An antibody against this site on Biomphalaria profilin, an actin-binding protein, has to grip a chemically mixed surface. The site is mostly helical and joins the two ends of the target chain, with aromatic and aliphatic side chains lying among polar and charged ones. The problem is to cover the nonpolar atoms without leaving the polar groups short of partners.

The target sequence: MSWAAYVTNLEGGKGRCKYAGIWGKQGGVWAESPDKSQFPISAEDVAVATRAVVNQDQNVMGTGLTIAKNKFTCLRMEPEILICQGKGDNKDHSLVIAVSTQAVIIGFNPDPDVKTAQVREGVEGVKDYLKSVGY

The starting antibody Fv: VH: QVQLVESGGGVVQPGRSLRLSCAASGFTISKRLMHWVRQAPGKGLEWVALIFSGGSRKYYSDSVKGRFTISRDNSKNTLYLQLKSLRPDDTAVYYCVGIDPRISLDAFSHWGQGTLVTVSS VL: DIQMTQSPSSLSASIGDRVTITCRASRHIDDILNWYQHKPGRAPKLLIYEASKLHAGVPSRFSGSGSGTDFTFTISSLQPEDFATYYCQQHDWSSSAFGGGTKVDIK

This is the structural model for those sequences.
Amino acid sequence: MSWAAYVTNLEGGKGRCKYAGIWGKQGGVWAESPDKSQFPISAEDVAVATRAVVNQDQNVMGTGLTIAKNKFTCLRMEPEILICQGKGDNKDHSLVIAVSTQAVIIGFNPDPDVKTAQVREGVEGVKDYLKSVGY
Amino acid sequence: QVQLVESGGGVVQPGRSLRLSCAASGFTISKRLMHWVRQAPGKGLEWVALIFSGGSRKYYSDSVKGRFTISRDNSKNTLYLQLKSLRPDDTAVYYCVGIDPRISLDAFSHWGQGTLVTVSS
Amino acid sequence: DIQMTQSPSSLSASIGDRVTITCRASRHIDDILNWYQHKPGRAPKLLIYEASKLHAGVPSRFSGSGSGTDFTFTISSLQPEDFATYYCQQHDWSSSAFGGGTKVDIK
Repeated sequence: MSWAAYVTNLEGGKGRCKYAGIWGKQGGVWAESPDKSQFPISAEDVAVATRAVVNQDQNVMGTGLTIAKNKFTCLRMEPEILICQGKGDNKDHSLVIAVSTQAVIIGFNPDPDVKTAQVREGVEGVKDYLKSVGY
Repeated sequence: QVQLVESGGGVVQPGRSLRLSCAASGFTISKRLMHWVRQAPGKGLEWVALIFSGGSRKYYSDSVKGRFTISRDNSKNTLYLQLKSLRPDDTAVYYCVGIDPRISLDAFSHWGQGTLVTVSS
Repeated sequence: DIQMTQSPSSLSASIGDRVTITCRASRHIDDILNWYQHKPGRAPKLLIYEASKLHAGVPSRFSGSGSGTDFTFTISSLQPEDFATYYCQQHDWSSSAFGGGTKVDIK
């Protein structure tokens, strides 16, 4: 399986992600952006984000999330996807976390000209595709 | 053994409609990405449309967007392509295509024999 | 959308010749590049997936290489049944594109 191609698609395609990652739902990176300088996400961060979506943890809608050492406001939680925005100086940062059958797809973009909906389009599209092929 | 069998092709006038069908056997279309691909006479292969398993998402090439609709009936294990507002340059053999994720997440591993659509006055 | 530029558009070759076909993507597609054989009156047939992986039942004289934007398909020793048109193809999750095809004719 060539998971790197889906990360490349998220970086250059509709999502325009500065960081994209595909991780196993039970842990482990399958592929991620080679440049993590603006989004140094850890395995612990992914586990927290995954549990929030899988468990539909409504508490994060009030408390927010800390991912890659940055604080995010959670804007919208749906059954398989969590949509977040950076706090304070990072208010233009977009973070989208989606969970497929076997994977967690994460997209991040700090560019104020890239809207959260664009990042969501890419991340959710890859999530739906992986579900469609059994991942 | 996997079989994809297209039907519904024929000769039609510009502006008319056709519905193509693809009956699948040995291949459960509800669990597969399904595509249509066409080849105009003397031309190469052209991707036309795709539908996700479960029918959640549909995508079309720019050449057919707004005129063609892909759909499926999982109870009949059948894929459809509704062709509306047909033009002479829609003349082609239309292939039903499936992806087998056990082989590859993106390769077109299963093809039907094709059905010919001729659009002429 | 990604455009695939395939060359040559046609070639003439003799049985036993080494045949090389190239395909270039308009942007980086990693190794998500497939090769197909198409004979008149028949359905296209998958030969190679993920740039270099041989599909089951395909003879070992067929091979592929490349990643990123530049890809090569090779028939090491052309056989009579190999006269056909060959296509490269990419598929991202929302669309697909084929190269223009390469017709391999008997010399």

All structures and binding changes here come from a computer model's assessment of each variant, not from measurement. Antibody residues are marked HC (heavy chain) or LC (light chain) and numbered sequentially along each chain, while unmarked residues belong to profilin. Each trial starts from the baseline, the best design so far, and is compared with it.

Trial 1 combines HC K31T with LC H91M/S94W, and predicted affinity is essentially unchanged, so the baseline stays. HC residue 31 only grazes S132 in either form. In CDR-L3, the methionine replaces a hydrogen bond to Y129 with packing, and the tryptophan rests against K14, which serine hardly reaches. These changes may be minor, or they may cancel.

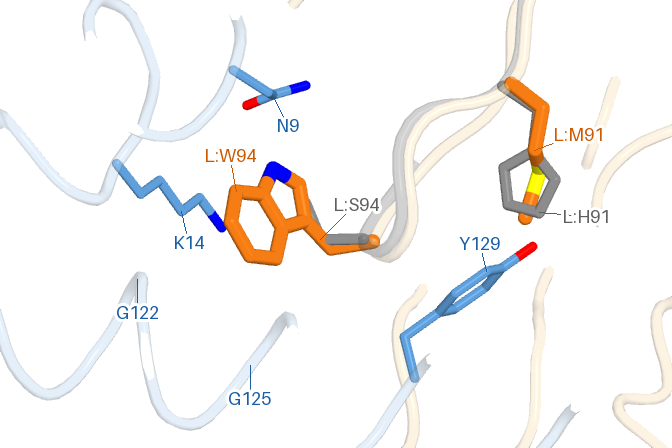
LC H91M/S94W beside target K14 and Y129, with old side chains in gray, new ones in orange and target residues in blue. Throughout, dashed lines are the polar contacts of just the one model drawn; the discussion ignores those that don't recur across predictions.

Trial 2, HC L33R, is predicted to bind far more weakly. The leucine in CDR-H1 lies against Y129 and S132, whereas the arginine variant cannot be placed reliably. A long, charged side chain probably fits poorly beside the tyrosine ring.

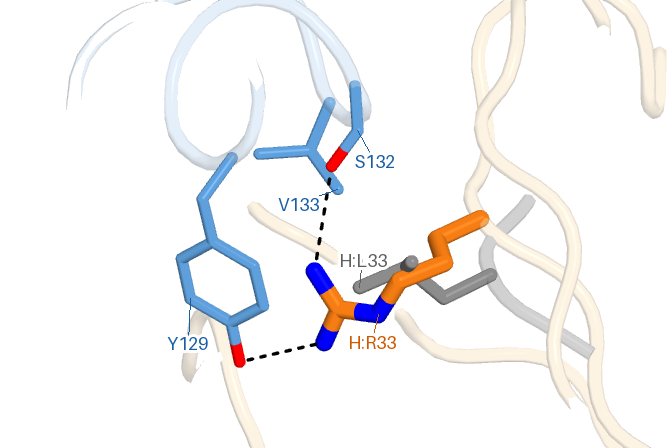
HC L33R with target Y129, S132 and V133.

Trial 3 makes HC S53N and LC D30S/S94F, and predicted affinity decreases. In CDR-H2, asparagine keeps only part of the serine's hydrogen bonding to S132. In CDR-L1, LC S30 gives up bonds to T8 and the A5 backbone. The phenylalanine meets K14 and G125, but nearby LC H91 and LC W93 lose their bonds to Y129 and N9, respectively. The added packing apparently fails to repay the polar losses.

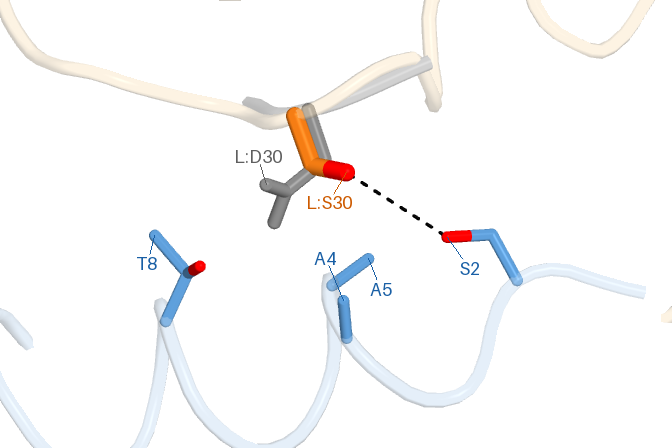
LC D30S with target A4, A5 and T8.

In trial 4, HC S53Y with LC D30N underperforms badly in silico. The original residues hydrogen-bond to S132 and to A5 and T8, respectively, and the variant yields no dependable structure. Tyrosine may be too large for the serine's close approach to S132, though the two mutations are not separated.

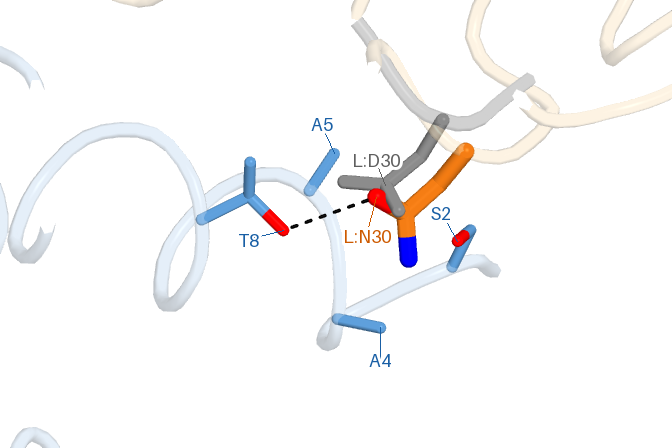
LC D30N near target A4, A5 and T8.

Trial 5 introduces HC F52R, and predicted affinity is much lower. This CDR-H2 phenylalanine spreads across D128, Y129 and S132. Arginine might seem a natural partner for D128, but the modelled binding geometry becomes uncertain, suggesting that this stretch of helix is better served by a flat, nonpolar ring.

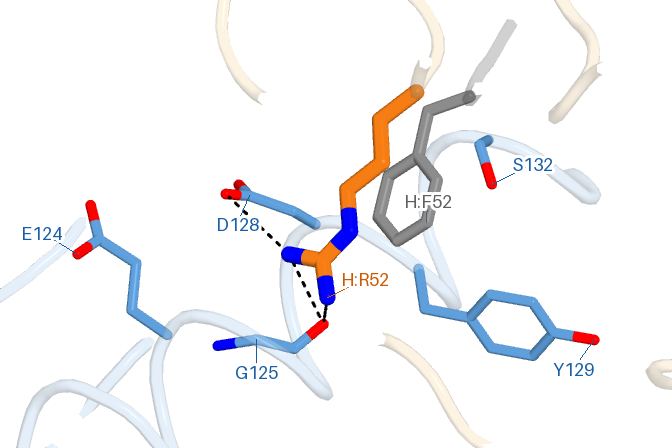
HC F52R with target D128, Y129 and S132.

Trial 6, LC E50K, is expected to hurt binding severely. The glutamate in CDR-L2 only brushes M1 and S2. Lysine settles against S2, and the bond from LC H91 to Y129 disappears. The charge reversal may be unfavorable near the target's positive amino terminus, a reminder that a residue can matter while making little direct contact.

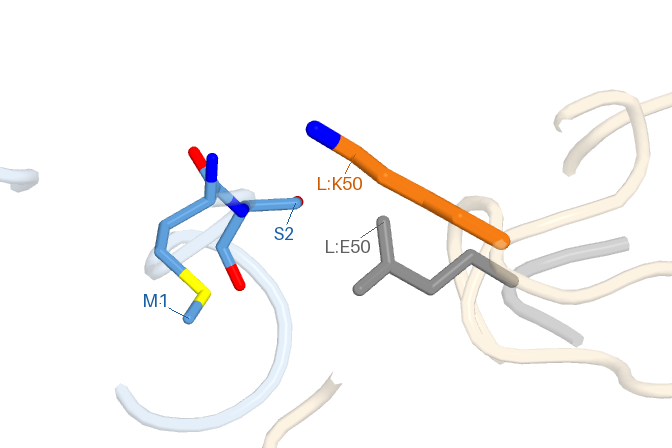
LC E50K beside target M1 and S2.

Trial 7, HC L105I, is predicted to bind more tightly and becomes the baseline. From CDR-H3, both isomers nestle among M1, W3, Y6, V133 and Y135, with a backbone hydrogen bond to Y129. Since the partners are the same, the contacts do not explain the gain. Branching nearer the backbone may suit the shape of this hydrophobic pocket.

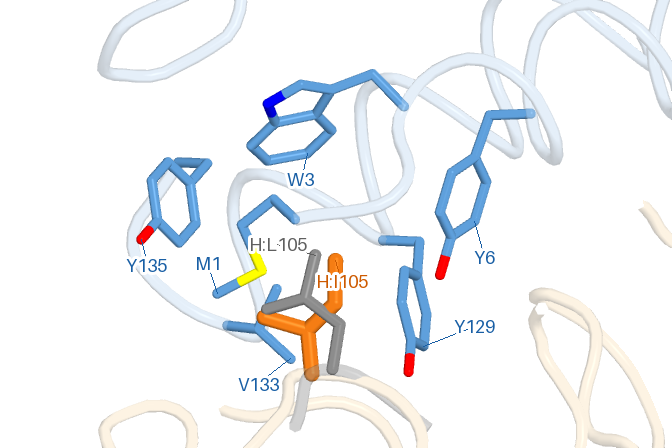
HC L105I among target M1, W3, Y6, Y129, V133 and Y135.

With HC M34V in trial 8, predicted affinity holds about level, and the mutation is not kept. Neither side chain at this CDR-H1 position makes lasting contact with profilin. The neighboring HC L33 loses a contact with V133 at no evident cost.

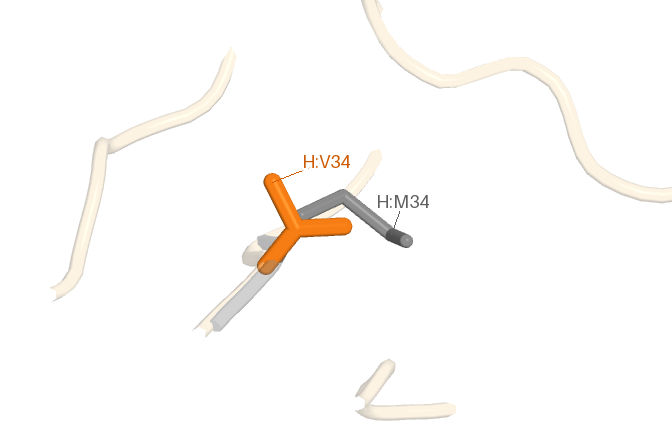
HC M34V, with no target residue close enough to be drawn.

Trial 9, LC I32V, performs much like the baseline in silico and is also set aside. The shorter CDR-L1 side chain leaves S2 but still covers A5, so its reach to S2 seems dispensable.

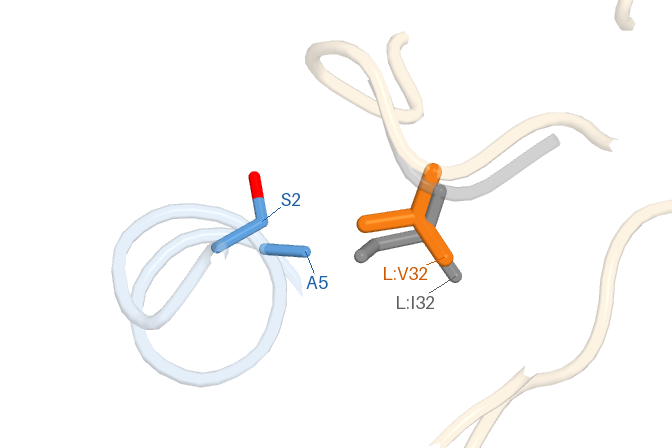
LC I32V with target S2 and A5.

Trial 10 makes HC S53T/R57T, and predicted affinity decreases sharply. HC T53 still touches S132 but no longer bonds to its backbone. HC T57, short and neutral, cannot reproduce the arginine's salt bridge with D128. CDR-H2 thus loses polar links to successive turns of the helix, and either loss could be responsible.

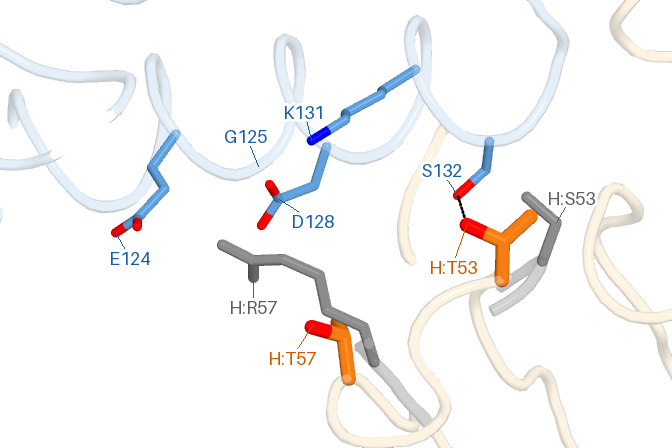
HC S53T/R57T with target D128, K131 and S132.

In trial 11, HC P101I/D106K with LC D31N is predicted to bind much more weakly. In the baseline, HC P101 leans on V133, HC D106 hydrogen-bonds to Y6, and LC D31 bonds to S2. The variant's placement is too uncertain to read new contacts. Removing a proline and reversing a charge could each disturb the CDR-H3 loop that carries HC I105.

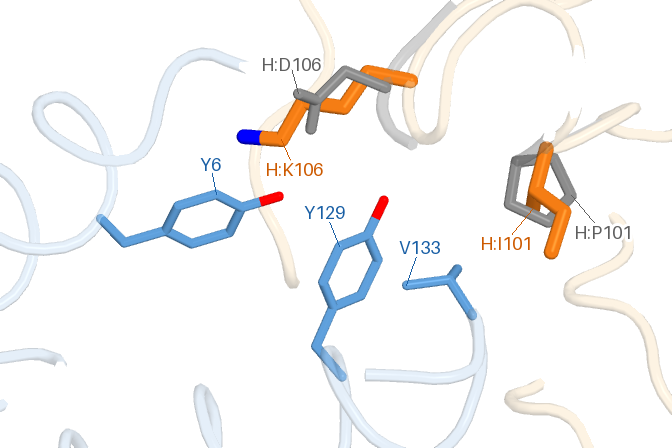
HC P101I/D106K near target Y6, Y129 and V133.

Trial 12 pairs HC L33A with LC D92L and outperforms the baseline in silico, so both are carried forward. In CDR-L3, an aspartate that scarcely reaches N9 gives way to a leucine lying across A5, Y6 and N9. The alanine keeps contact with Y129 while releasing V133. HC I105 gains packing with Y129 and HC D106 with Y6, although LC D30 loses its bond to A5 and LC H91 its packing with Y129. The leucine's nonpolar coverage is a plausible source of the gain, but neither mutation is tested alone.

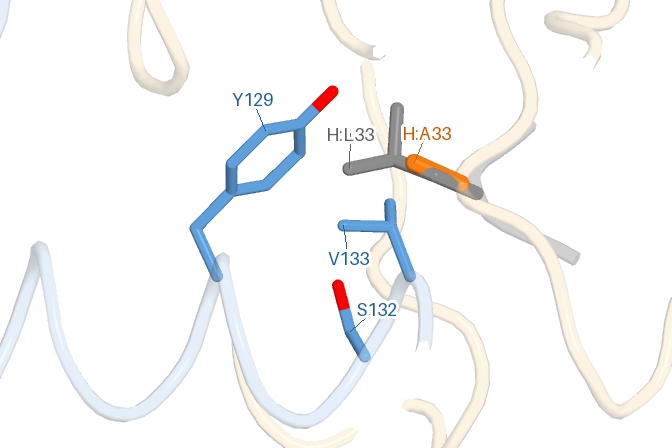
HC L33A with target Y129, S132 and V133.

Trial 13, LC D30H/D31N, leaves predicted affinity about the same, and the baseline stands. Histidine preserves the packing with A4 and A5 and the bond to T8, while asparagine drops the bond to S2. Neither negative charge looks essential, which points toward the HC mutations as the likelier trouble in trial 11.

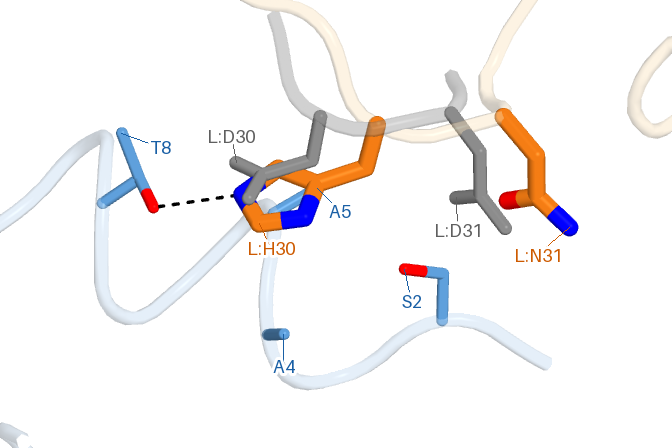
LC D30H/D31N with target S2, A4, A5 and T8.

For HC I105F in trial 14, predicted affinity is lower. Phenylalanine retains the isoleucine's pocket partners and also reaches L130, but HC D106 no longer packs against Y6. The rigid ring may crowd the pocket and shift the loop. Touching more residues need not mean fitting better.

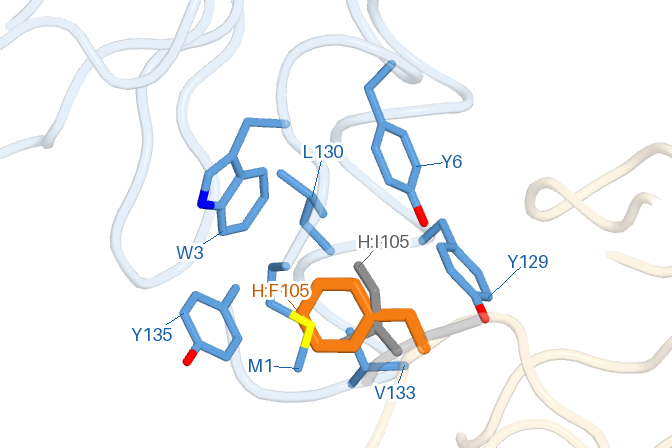
HC I105F among target W3, Y6, Y129, L130 and Y135.

Trial 15 joins HC R57K to LC L92G and underperforms by a wide margin in silico. Lysine maintains the salt bridge with D128. Glycine abandons the contacts with A5, Y6 and N9, and HC I105 loses its packing with Y129. The missing leucine is the more visible cause, although a cost from the lysine cannot be excluded.

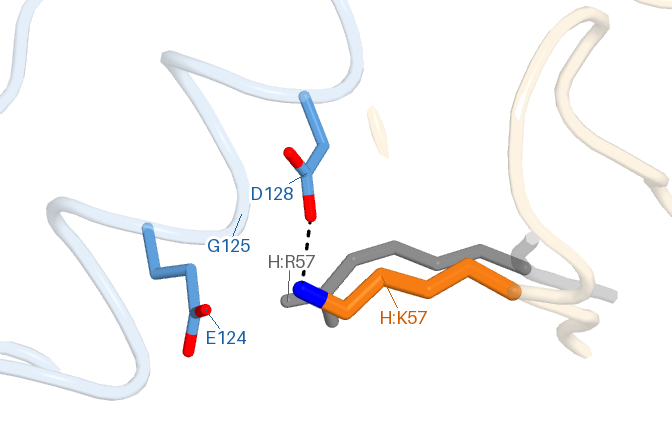
HC R57K with target E124, G125 and D128.

Trial 16, HC I105L with LC L92N, is expected to hurt binding. The asparagine makes only glancing contact with N9, as the original aspartate does. HC L105 stays in the pocket without packing against Y129, and HC D106 loses its packing with Y6. This agrees with the preference for isoleucine in trial 7 and with a nonpolar role for LC residue 92.

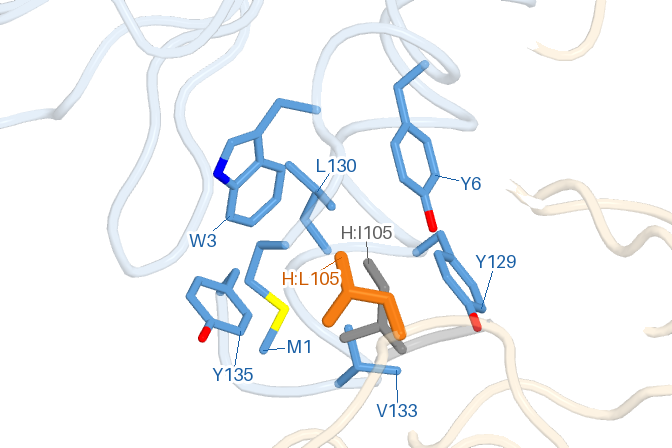
HC I105L among target W3, Y6, Y129, V133 and Y135.

Trial 17 combines HC R32S with LC D30V/S94D, and predicted affinity increases, so all three are kept. LC D94 forms a salt bridge with K14, where serine has no stable contact. LC V30 covers A4 and A5 without the bond to T8, and HC residue 32 in CDR-H1 merely skims S132 before and after. Pairing with the charge of K14 may be worth more than the aromatic packing of trials 1 and 3, but none of these trials isolates that position.

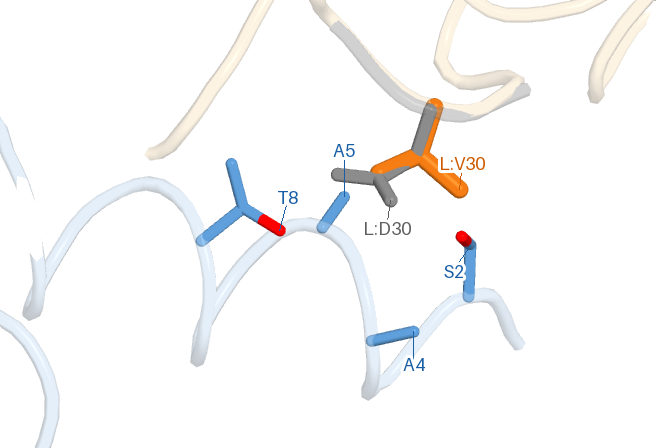
LC D30V with target A4, A5 and T8.

The best design overall carries HC R32S/L33A/L105I and LC D30V/D92L/S94D. It is predicted to bind far more tightly than the starting antibody, and its interface is modelled with confidence.

Its sequence: VH: QVQLVESGGGVVQPGRSLRLSCAASGFTISKSAMHWVRQAPGKGLEWVALIFSGGSRKYYSDSVKGRFTISRDNSKNTLYLQLKSLRPDDTAVYYCVGIDPRISIDAFSHWGQGTLVTVSS VL: DIQMTQSPSSLSASIGDRVTITCRASRHIVDILNWYQHKPGRAPKLLIYEASKLHAGVPSRFSGSGSGTDFTFTISSLQPEDFATYYCQQHLWDSSAFGGGTKVDIK

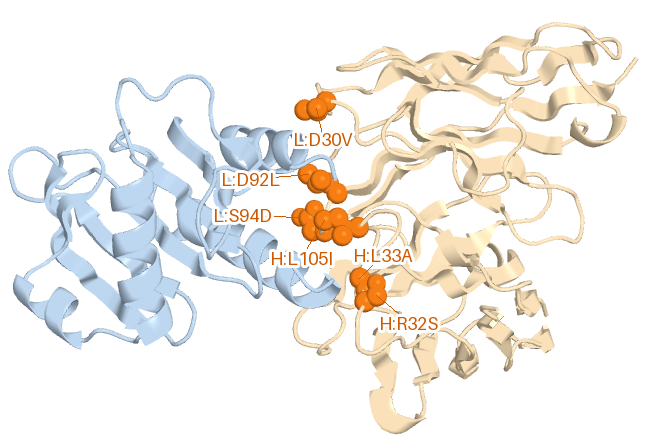
The whole final complex, with profilin in pale blue, the antibody in pale orange and the side chains that differ from the start as orange spheres.

Against this target, the predictions favor a closely fitted nonpolar core. Isoleucine at HC 105 suits the pocket lined by M1, W3, Y6, Y129, V133 and Y135 better than leucine or phenylalanine. Around it, the favored design places leucine at LC 92 across A5, Y6 and N9, and sets the rings of HC F52 and the unvaried LC W93 against Y129. HC 33 accepts a nonpolar residue as small as alanine.

Around that core, the predictions favor matched polar partners: serine at HC 53 for S132, arginine at HC 57 for D128, and aspartates at HC 106 for Y6 and LC 94 for K14, though this evidence comes from combined mutations. LC 30 to 32 appear more forgiving. The clearest things to avoid are arginine at HC 33 or HC 52 and lysine at LC 50. The predictions also discourage phenylalanine at HC 105 and, less certainly, a larger residue at HC 53, a polar residue or glycine at LC 92, and the joint replacement of HC P101 and HC D106.